The site considered here, on a bacterial SsuA/THI5-like domain-containing protein, posed the problem of fitting helices against a surface made largely of loops. Prolines, aliphatic side chains and aromatic rings lay among exposed backbone groups and a few charges, so a binder had to cover nonpolar patches without stranding the polar atoms between them.

The target sequence was: MRIAVPDLISPSYFPAIAAVELGLVREEGVDVELELLFPVTDAAEALRTGKIDFLAGAAHAPMHAFPEWSGVKLVAALSQHMYWFLVVRSDLNLGRGELGALRDLRIGAAPGPDLGLRVLLAEAGIDAEERGVHIGPVPAVAGAGTSFGVAAAKALEAGAIDGFWANGMGAELALRRGTGTLVLDARRGDGPAGASAYTFPALAVTDDTIERNPAAVTAVTRAIVRAQRLLREDPRRATEAATGLFPELETSMIAELVRRDAPFYDPVISEDSARALAGFGRRAGLIATIPDYDRIVTPRFRHLWR

The starting design, a helical minibinder of 76 residues, was: MSKKKKKKKKKRARQLIRNYKKQKEYYDAYLNAEIEKYKNSGGDNASTIALLESEKKGLLQIPEDAIAENEKLLKK

The predicted pose of the binder on its target:
């Protein structure tokens, strides 16, 4: 069986990566391969056609291939809440939540994650175009690195961009080096009301896979919940999971990032979280109608969250 | 390093090279489609197309660098 992630060198999807790399899925009786699959639209289509069995990515990603949320379920959160960070160059002297000062800036964001920033700024009353705020991929720079987050942090340091919207790996590098300051941690309350609930990292599976192989869905879900608990108890197990998968710098940072994320390692997808996710999907133009909770999150696997 | 550990690292490097080649193909197709949209729109989009070409080059560099790093592991 195959579990796809949109980013392999990732703190965001790490509970799923660790569940595979520490052998927890195999201990539950299922043999899986971890696969990098991008873009979010191709990953969602691969899930729909059965080319991958599970997608461990943004909870809204299935909206790209499952009209009206038909034929897919979320079975667990990998962690709670919005999980990307806005960092800007340090000489702007911007602090947490100071979105009103954003003007005439180039902000690096990957295709897919950039949608969260665009909706967030609009709901904060910020017209990015009017403010001269460009949001797009990072321009070419020497030594960009092997992941978007690290490439963005290096581009910031080189002066090729003025800020970025990326995962915690890129944010950590910029903060450690003093080249960037954190403007937005939506998970911890920055941004307009409700921004922390826009999306979250989650495990998605098709209705067809649930029907044909509910034992495998149970096994993978249990393995992820075990990974969350194991990483909360001992963040150093993150280094073991990343060794040989991540470059050396990122391997050296992952345990600290996991320690910081551990309070959010909770597999629960509440009715409120599912409603907020669907509302975000509608505001982002991904769906037209709000599906019921049971269409997003089947009751069949919720007992595995305990 | 033991023969078994070295063989495991090379197997993983080959898997990562395959995955990053797929990512590169996607980024190329995605941004080519965006650039083509502006070429076909009938407006004066030269500056937008130049920006997209620069962003395409930057986005492709990520999997290209990852492929190169893993190819070094195969040559050891």
């Amino acid at each position: 069986m195959r579990i796809a992630v949109p980013d392999l060198i990732s703190p965001s999807y790490f509970p799923a990566i660790a569940a595979v790399e520490l052998g927890l899925v195999r201990e539950e009786g299922v043999d899986v391969e971890l696969e990098l699959l991008f873009p979010v639209t191709d990953a969602a289509e691969a899930l729909r056609t059965g080319k991958i069995d599970f997608l461990a990515g943004a909870a809204h990603a299935p909206m790209h291939a499952f009209p009206e949320w038909s034929g897919v379920k979320l079975v667990a959160a990998l962690s709670q809440h919005m999980y990307w960070f806005l960092v800007v160059r340090s000489d702007l002297n911007l602090g947490r939540g100071e979105l009103g000062a954003l003007r005439d800036l180039r902000i690096g964001a990957a295709p897919g994650p950039d949608l969260g920033l665009r909706v967030l700024l609009a709901e904060a009353g910020i017209d990015a175009e009017e403010r001269g705020v460009h949001i797009g991929p990072v321009p070419a720079v020497a030594g960009a690195g092997t992941s978007f987050g690290v490439a963005a942090a290096k581009a910031l340091e080189a002066g090729a961009i003025d800020g970025f919207w990326a995962n915690g790996m890129g944010a950590e590098l910029a903060l450690r080096r003093g080249t960037g300051t954190l403007v937005l941690d939506a998970r911890r309350g920055d941004g307009p009301a409700g921004a922390s609930a826009y999306t979250f990292p989650a495990l998605a599976v098709t209705d067809d896979t649930i029907e044909r192989n509910p034992a495998a869905v149970t096994a993978v879900t249990r393995a992820i919940v075990r990974a969350q608990r194991l990483l909360r108890e001992d963040p150093r197990r993150a280094t073991e999971a990343a060794t040989g998968l991540f470059p050396e710098l990122e391997t050296s940072m992952i345990a600290e990032l996991v320690r910081r994320d551990a309070p959010f390692y909770d597999p629960v997808i509440s009715e409120d979280s599912a409603r907020a996710l669907a509302g975000f999907g509608r505001r982002a133009g991904l769906i037209a109608t709000i599906p019921d909770y049971d269409r997003i999150v089947t009751p069949r696997f919720r007992h595995l969250w305990r | 390093m033991s023969k078994k550990k070295k063989k495991k690292k090379k197997k993983r490097a080959r898997q990562l090279i395959r995955n990053y080649k797929k990512q590169k193909e996607y980024y190329d197709a995605y941004l080519n489609a965006e650039i083509e949209k502006y070429k076909n729109s009938g407006g004066d989009n030269a500056s937008t197309i130049a920006l997209l070409e620069s962003e395409k080059k930057g986005l492709l560099q990520i999997p290209e660098d990852a492929i190169a790093e893993n190819e070094k592991l195969l040559k050891k």

All structures and binding effects described here came from computation rather than measurement. In the starting model, the binder's first helix ran past target L36, F38 and P39, with binder R12 forming a salt bridge to target E21. The second helix lay along the target from H134 to A151. Each candidate was made from, and compared with, the best design so far, termed the reference.

The first candidate carried L51→I, at a second-helix leucine that rested against target H134. The mutation was predicted to reduce binding. No reliable bound arrangement emerged, so the cause was uncertain, although isoleucine branches nearer the backbone and may have reached the histidine less easily.

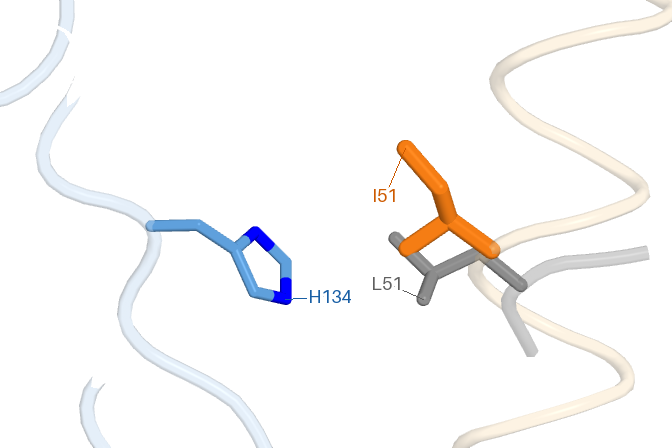
Binder L51→I beside target H134, with the old side chain in gray, the new one in orange and the target in blue. Each close-up shows one of several predicted models, with close polar atoms joined by dashes; the description keeps to bonds found in a majority of the models.

In the first helix, Y27→D replaced a tyrosine that lay against target F38. For this candidate, predicted affinity fell far below that of the reference. The aspartate could not be placed with confidence, but a short, charged side chain was plausibly a poor substitute for a ring next to phenylalanine.

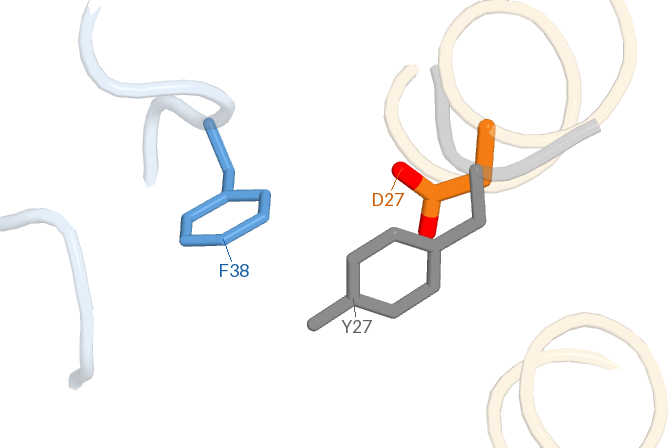
Binder Y27→D near target F38, with the variant laid onto the earlier design's pose.

The mutation I62→A shortened a second-helix residue nestled among target T146, S147, F148 and A151. Following this change, the binder was expected to hold the target much less tightly. Its position became uncertain, probably because a methyl group could not fill the space that isoleucine had fitted.

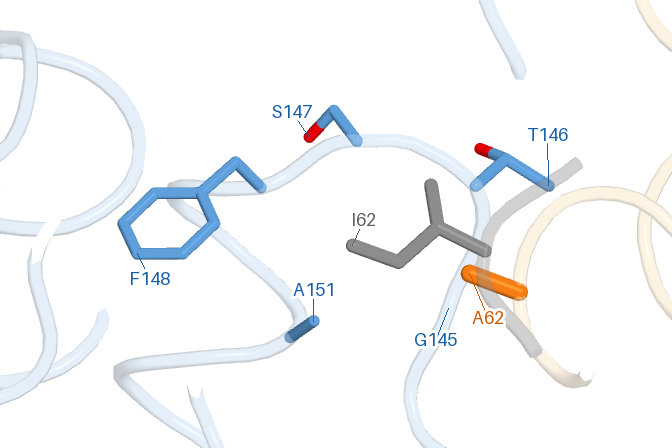
Binder I62→A superimposed on the earlier pose, among target T146, S147, F148 and A151.

One turn farther along, A66→R replaced an alanine that touched target T146. The prediction was enhanced binding, and this candidate became the reference. The arginine lay against target I9 and P247 and formed a hydrogen bond to the backbone of target L245. Its long aliphatic stem and hydrogen-bond-donating tip apparently reached a loop beyond the range of alanine.

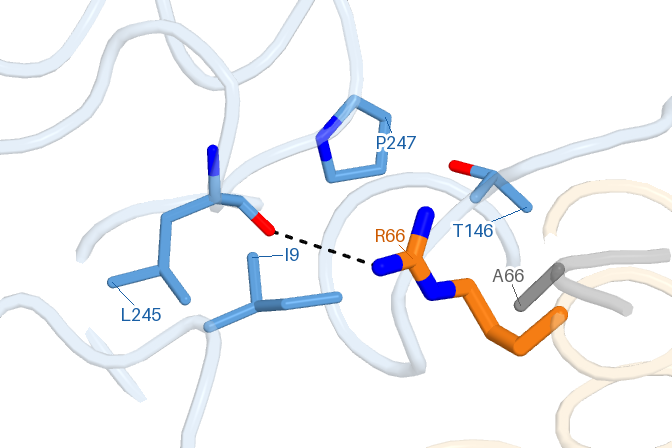
Binder A66→R with target I9, T146, L245 and P247.

With R66 in place, L51→N put an amide where leucine had met target H134. Computed affinity dropped steeply relative to the reference. The model gave no dependable pose, though the shorter, polar asparagine presumably offered less nonpolar surface to the histidine ring and less support to the helix.

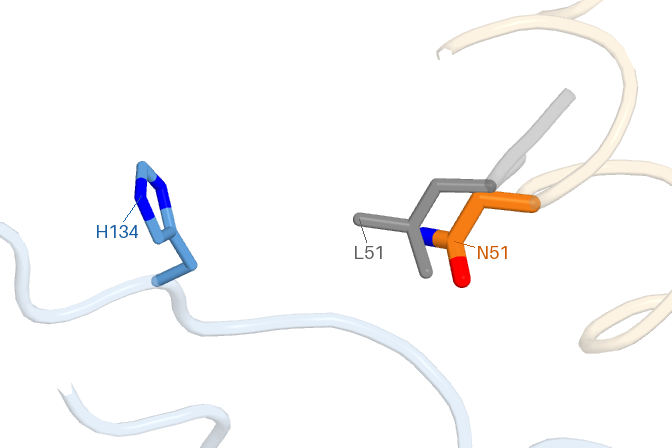
Binder L51→N beside target H134.

The next candidate, D65→Y, altered a second-helix aspartate that only grazed target G145. This binder was predicted to bind far less tightly, and its placement was unresolved. So faint an original contact did not explain the result. The ring may have crowded the neighbouring target loop, or the lost charge may have mattered within the binder.

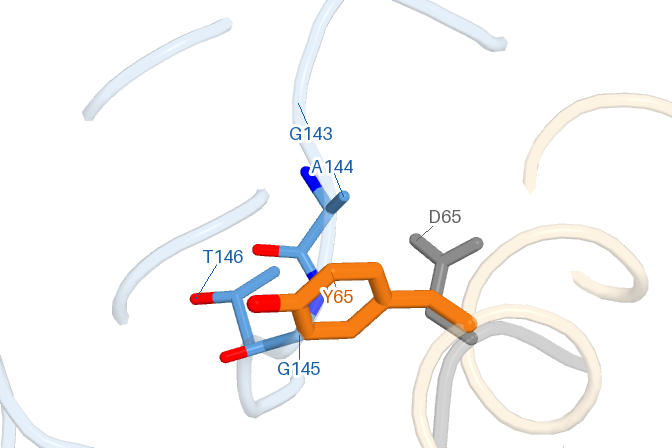
Binder D65→Y laid onto the earlier pose, beside target G143, A144, G145 and T146.

The mutation N19→Y changed a first-helix asparagine that touched target L36 and hydrogen-bonded to its backbone. It was predicted to enhance binding greatly, and was carried forward alongside R66. The tyrosine spread across target L36, L37 and F38 and formed a hydrogen bond to the backbone of target P6. Elsewhere, binder L16 gained contact with target L36 as binder Y20 lost it, and binder R66 parted from target I9. The likely advantage was that a single side chain could both cover a nonpolar patch and satisfy a backbone group at its edge.

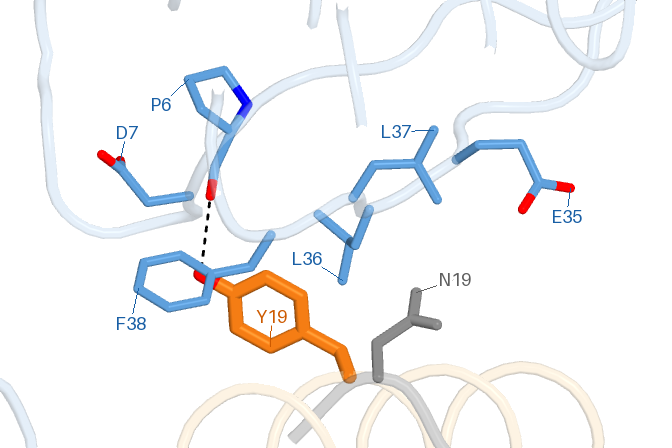
Binder N19→Y with target P6, L36, L37 and F38.

On this new reference, L51→I was examined again, the leucine still resting on target H134. Predicted affinity stayed about level, and the reference kept its leucine. The isoleucine made only marginal contact with the histidine. Since the same mutation had been unfavorable earlier, anchoring by binder Y19 may have made the interface more tolerant of a small loss here.

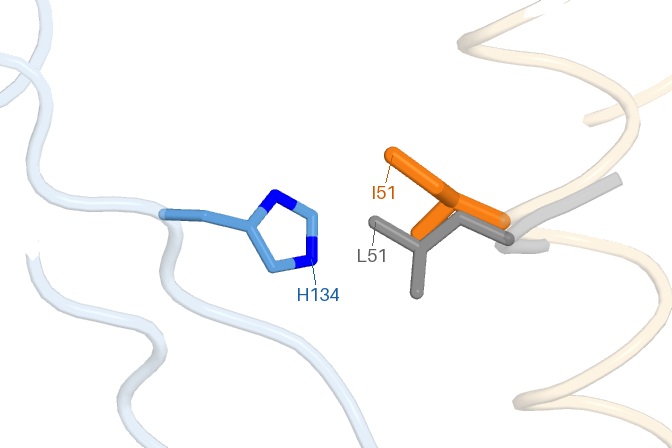
Binder L51→I next to target H134.

The mutation Y27→D was also repeated, with the tyrosine now contacting both F38 and P111 of the target. The resulting binder was expected to bind much more weakly. Aspartate scarcely reached target F38 and no longer met P111, suggesting that covering these nonpolar rings mattered even with binder Y19 present.

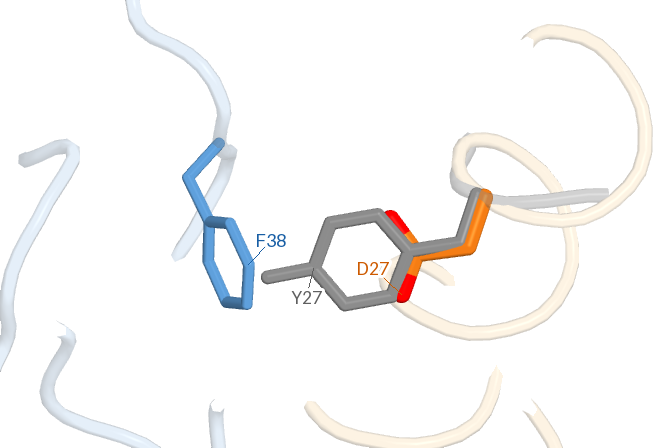
Binder Y27→D near target F38, with the old binder laid onto the new pose.

At the same position, Y27→H set a smaller ring in place of the tyrosine against target F38 and P111. The prediction was essentially unchanged binding, and the reference was retained. Histidine only brushed those residues, so contacts alone did not account for its faring so differently from aspartate. A largely neutral aromatic ring was perhaps acceptable where a carboxylate was costly to remove from water.

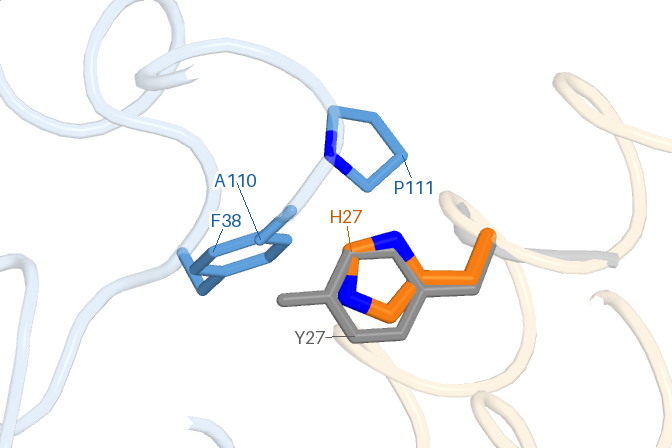
Binder Y27→H with target F38, A110 and P111.

The candidate I62→Y enlarged the isoleucine, which in this reference sat against target S147, F148 and A151. Modelled affinity fell sharply. Tyrosine contacted target T146 and S147 but not F148 or A151. Taken with the alanine result, this suggested a recess suited to a medium-sized aliphatic group, which alanine underfilled and tyrosine could not enter.

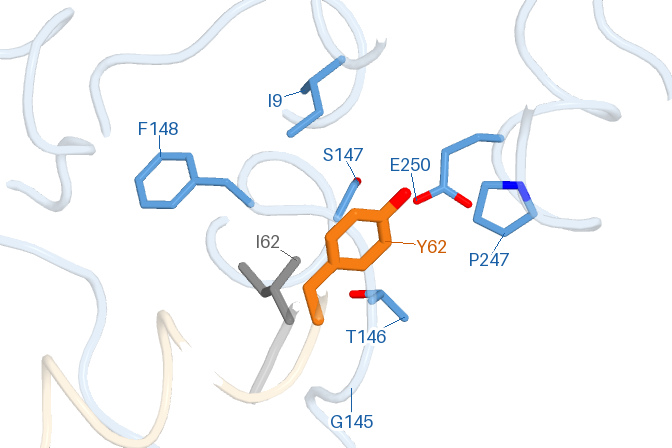
Binder I62→Y amid target I9, T146, S147, F148 and P247.

In the first helix, Q15→V replaced a glutamine that hydrogen-bonded to the backbone of target L34 and leaned on target L36. Following this mutation, the binder was predicted to bind more tightly, and it became the reference, now carrying V15, Y19 and R66. Valine kept the contact with target L36 without the hydrogen bond. A compact nonpolar group may have covered the leucine at less cost than a flexible amide, whose hydrogen bond had to compete with water.

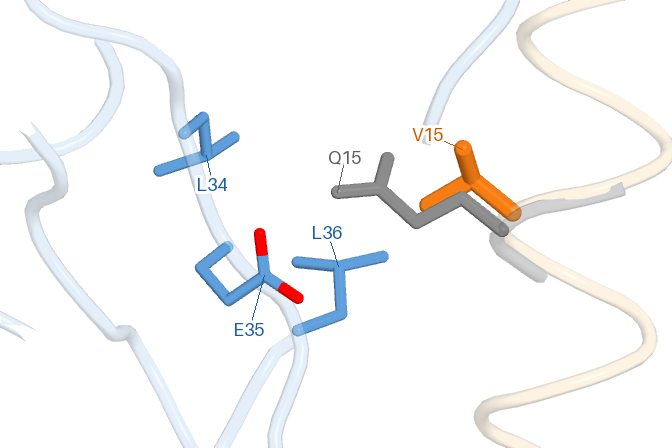
Binder Q15→V alongside target L34, E35 and L36.

The reversion Y19→N removed a tyrosine that by now contacted target L8, L36, L37 and F38 and hydrogen-bonded to the target backbone at P6 and L8. It was predicted to reduce binding severely. No well-defined complex remained, which supported the inference that the ring and its hydroxyl together anchored the first helix.

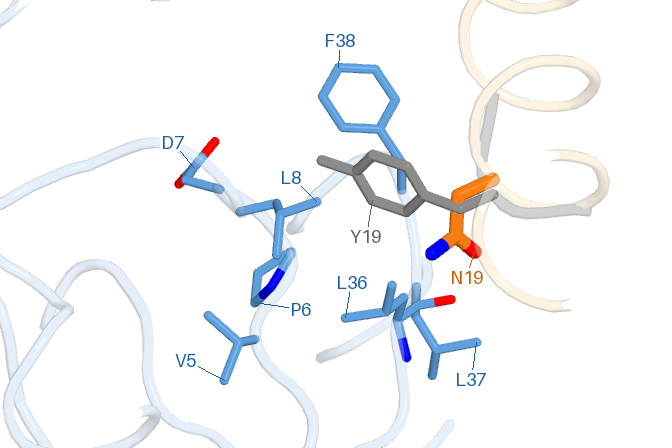
Binder Y19→N overlaid on the earlier pose, with target P6, L8, L36, L37 and F38.

One turn away, Q23→K altered a glutamine lying against target F38. For this candidate, computed affinity was far lower than for the reference. The lysine's contacts could not be established, but a further positive charge on an already lysine-rich helix may have been hard to accommodate beside the phenyl ring.

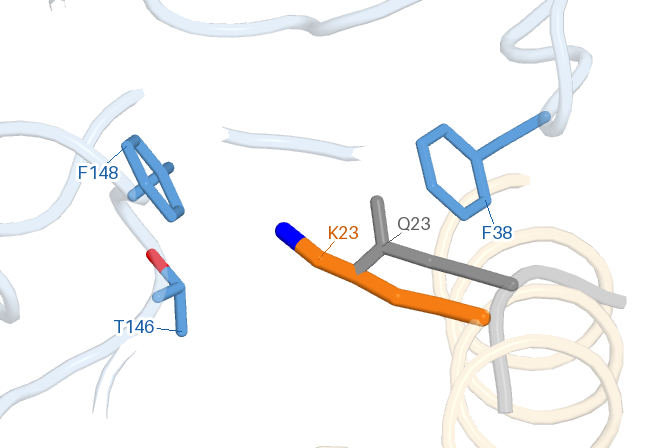
Binder Q23→K with target F38, T146 and F148.

The mutation Y20→W enlarged a first-helix ring that lightly touched target L8, I9 and T146. The binder was then expected to associate much less tightly, and no trustworthy pose was obtained. The slight original contacts offered little explanation, although the bulkier indole may not have fitted between the target loops.

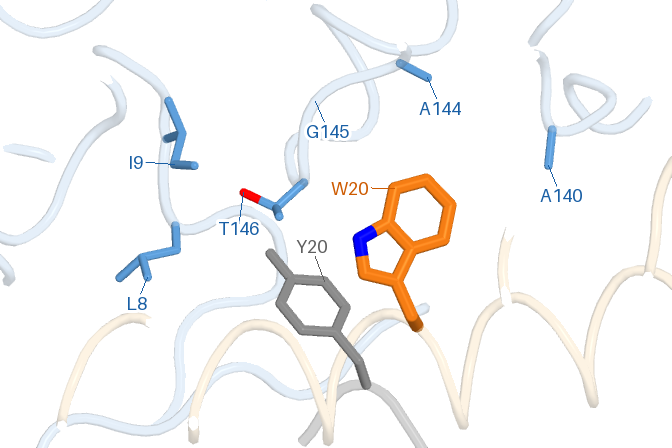
Binder Y20→W among target L8, I9, A144, G145 and T146.

Nearby, K22→V replaced a lysine in glancing contact with target F38 and D42. The prediction was a large reduction in binding, with the bound geometry left in doubt. Here too the contacts did not settle the cause. Loss of a longer-range attraction to target D42 and the weaker helix-forming tendency of valine were both possible.

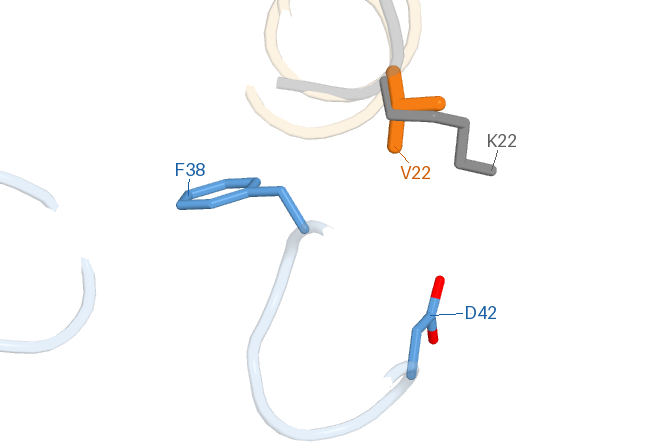
Binder K22→V placed on the earlier pose, near target F38 and D42.

The candidate R66→Q changed the arginine that lay along target T146 and P247 and hydrogen-bonded to the backbone of target L245. Predicted affinity fell far short of the reference. The binder could not be positioned reliably. Glutamine can also donate hydrogen bonds, so its shorter reach or lack of charge, both shared with the original alanine, was the likelier cause.

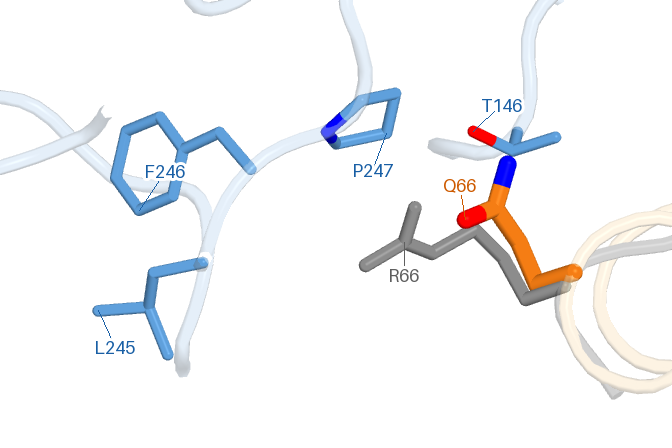
Binder R66→Q laid onto the earlier pose, with target T146, L245, F246 and P247.

The best design overall therefore combined Q15→V, N19→Y and A66→R. It was predicted to bind far better than the starting design, and its interface was modelled with confidence.

Its sequence was: MSKKKKKKKKKRARVLIRYYKKQKEYYDAYLNAEIEKYKNSGGDNASTIALLESEKKGLLQIPEDRIAENEKLLKK

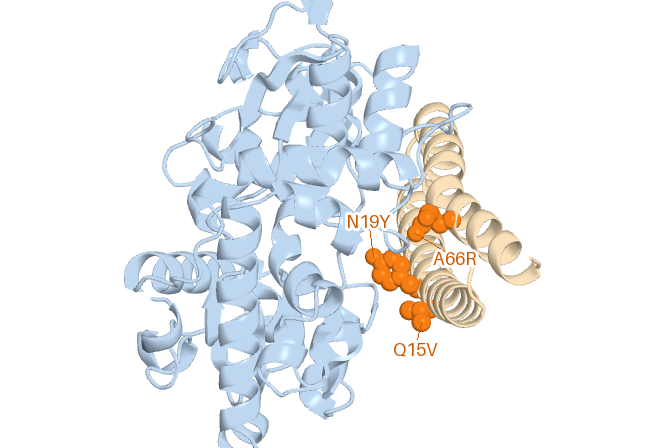
The whole final complex, with the target in pale blue, the binder in pale orange and the side chains that differ from the start as orange spheres.

Taken together, the predictions favored a binder that covered the target's nonpolar patches while reaching the backbone of adjoining loops. On the first helix, this meant tyrosine at position 19, spanning target L36 to F38 and bonding to the backbone at P6 and L8, and a compact nonpolar residue such as valine at 15. Beside target F38, they favored neutral glutamine at binder position 23 and a ring, either tyrosine or histidine, at 27. On the second helix, they favored isoleucine at 62 against target F148 and A151, arginine at 66 reaching the backbone of target L245, and leucine at 51 against target H134, where isoleucine was tolerated only after binder Y19 was introduced. Binder R12, Y26, Y30, E55 and L59 also contacted the target in both the starting and final models, but their importance went untested.

The predictions argued against aspartate at binder position 27, lysine at 23, asparagine at 19 or 51, a much smaller or larger residue at 62, and a shorter, neutral one at 66. They also favored leaving binder Y20, K22 and D65 as they were, since the substitution tried at each was costly even though the original side chain hardly met the target.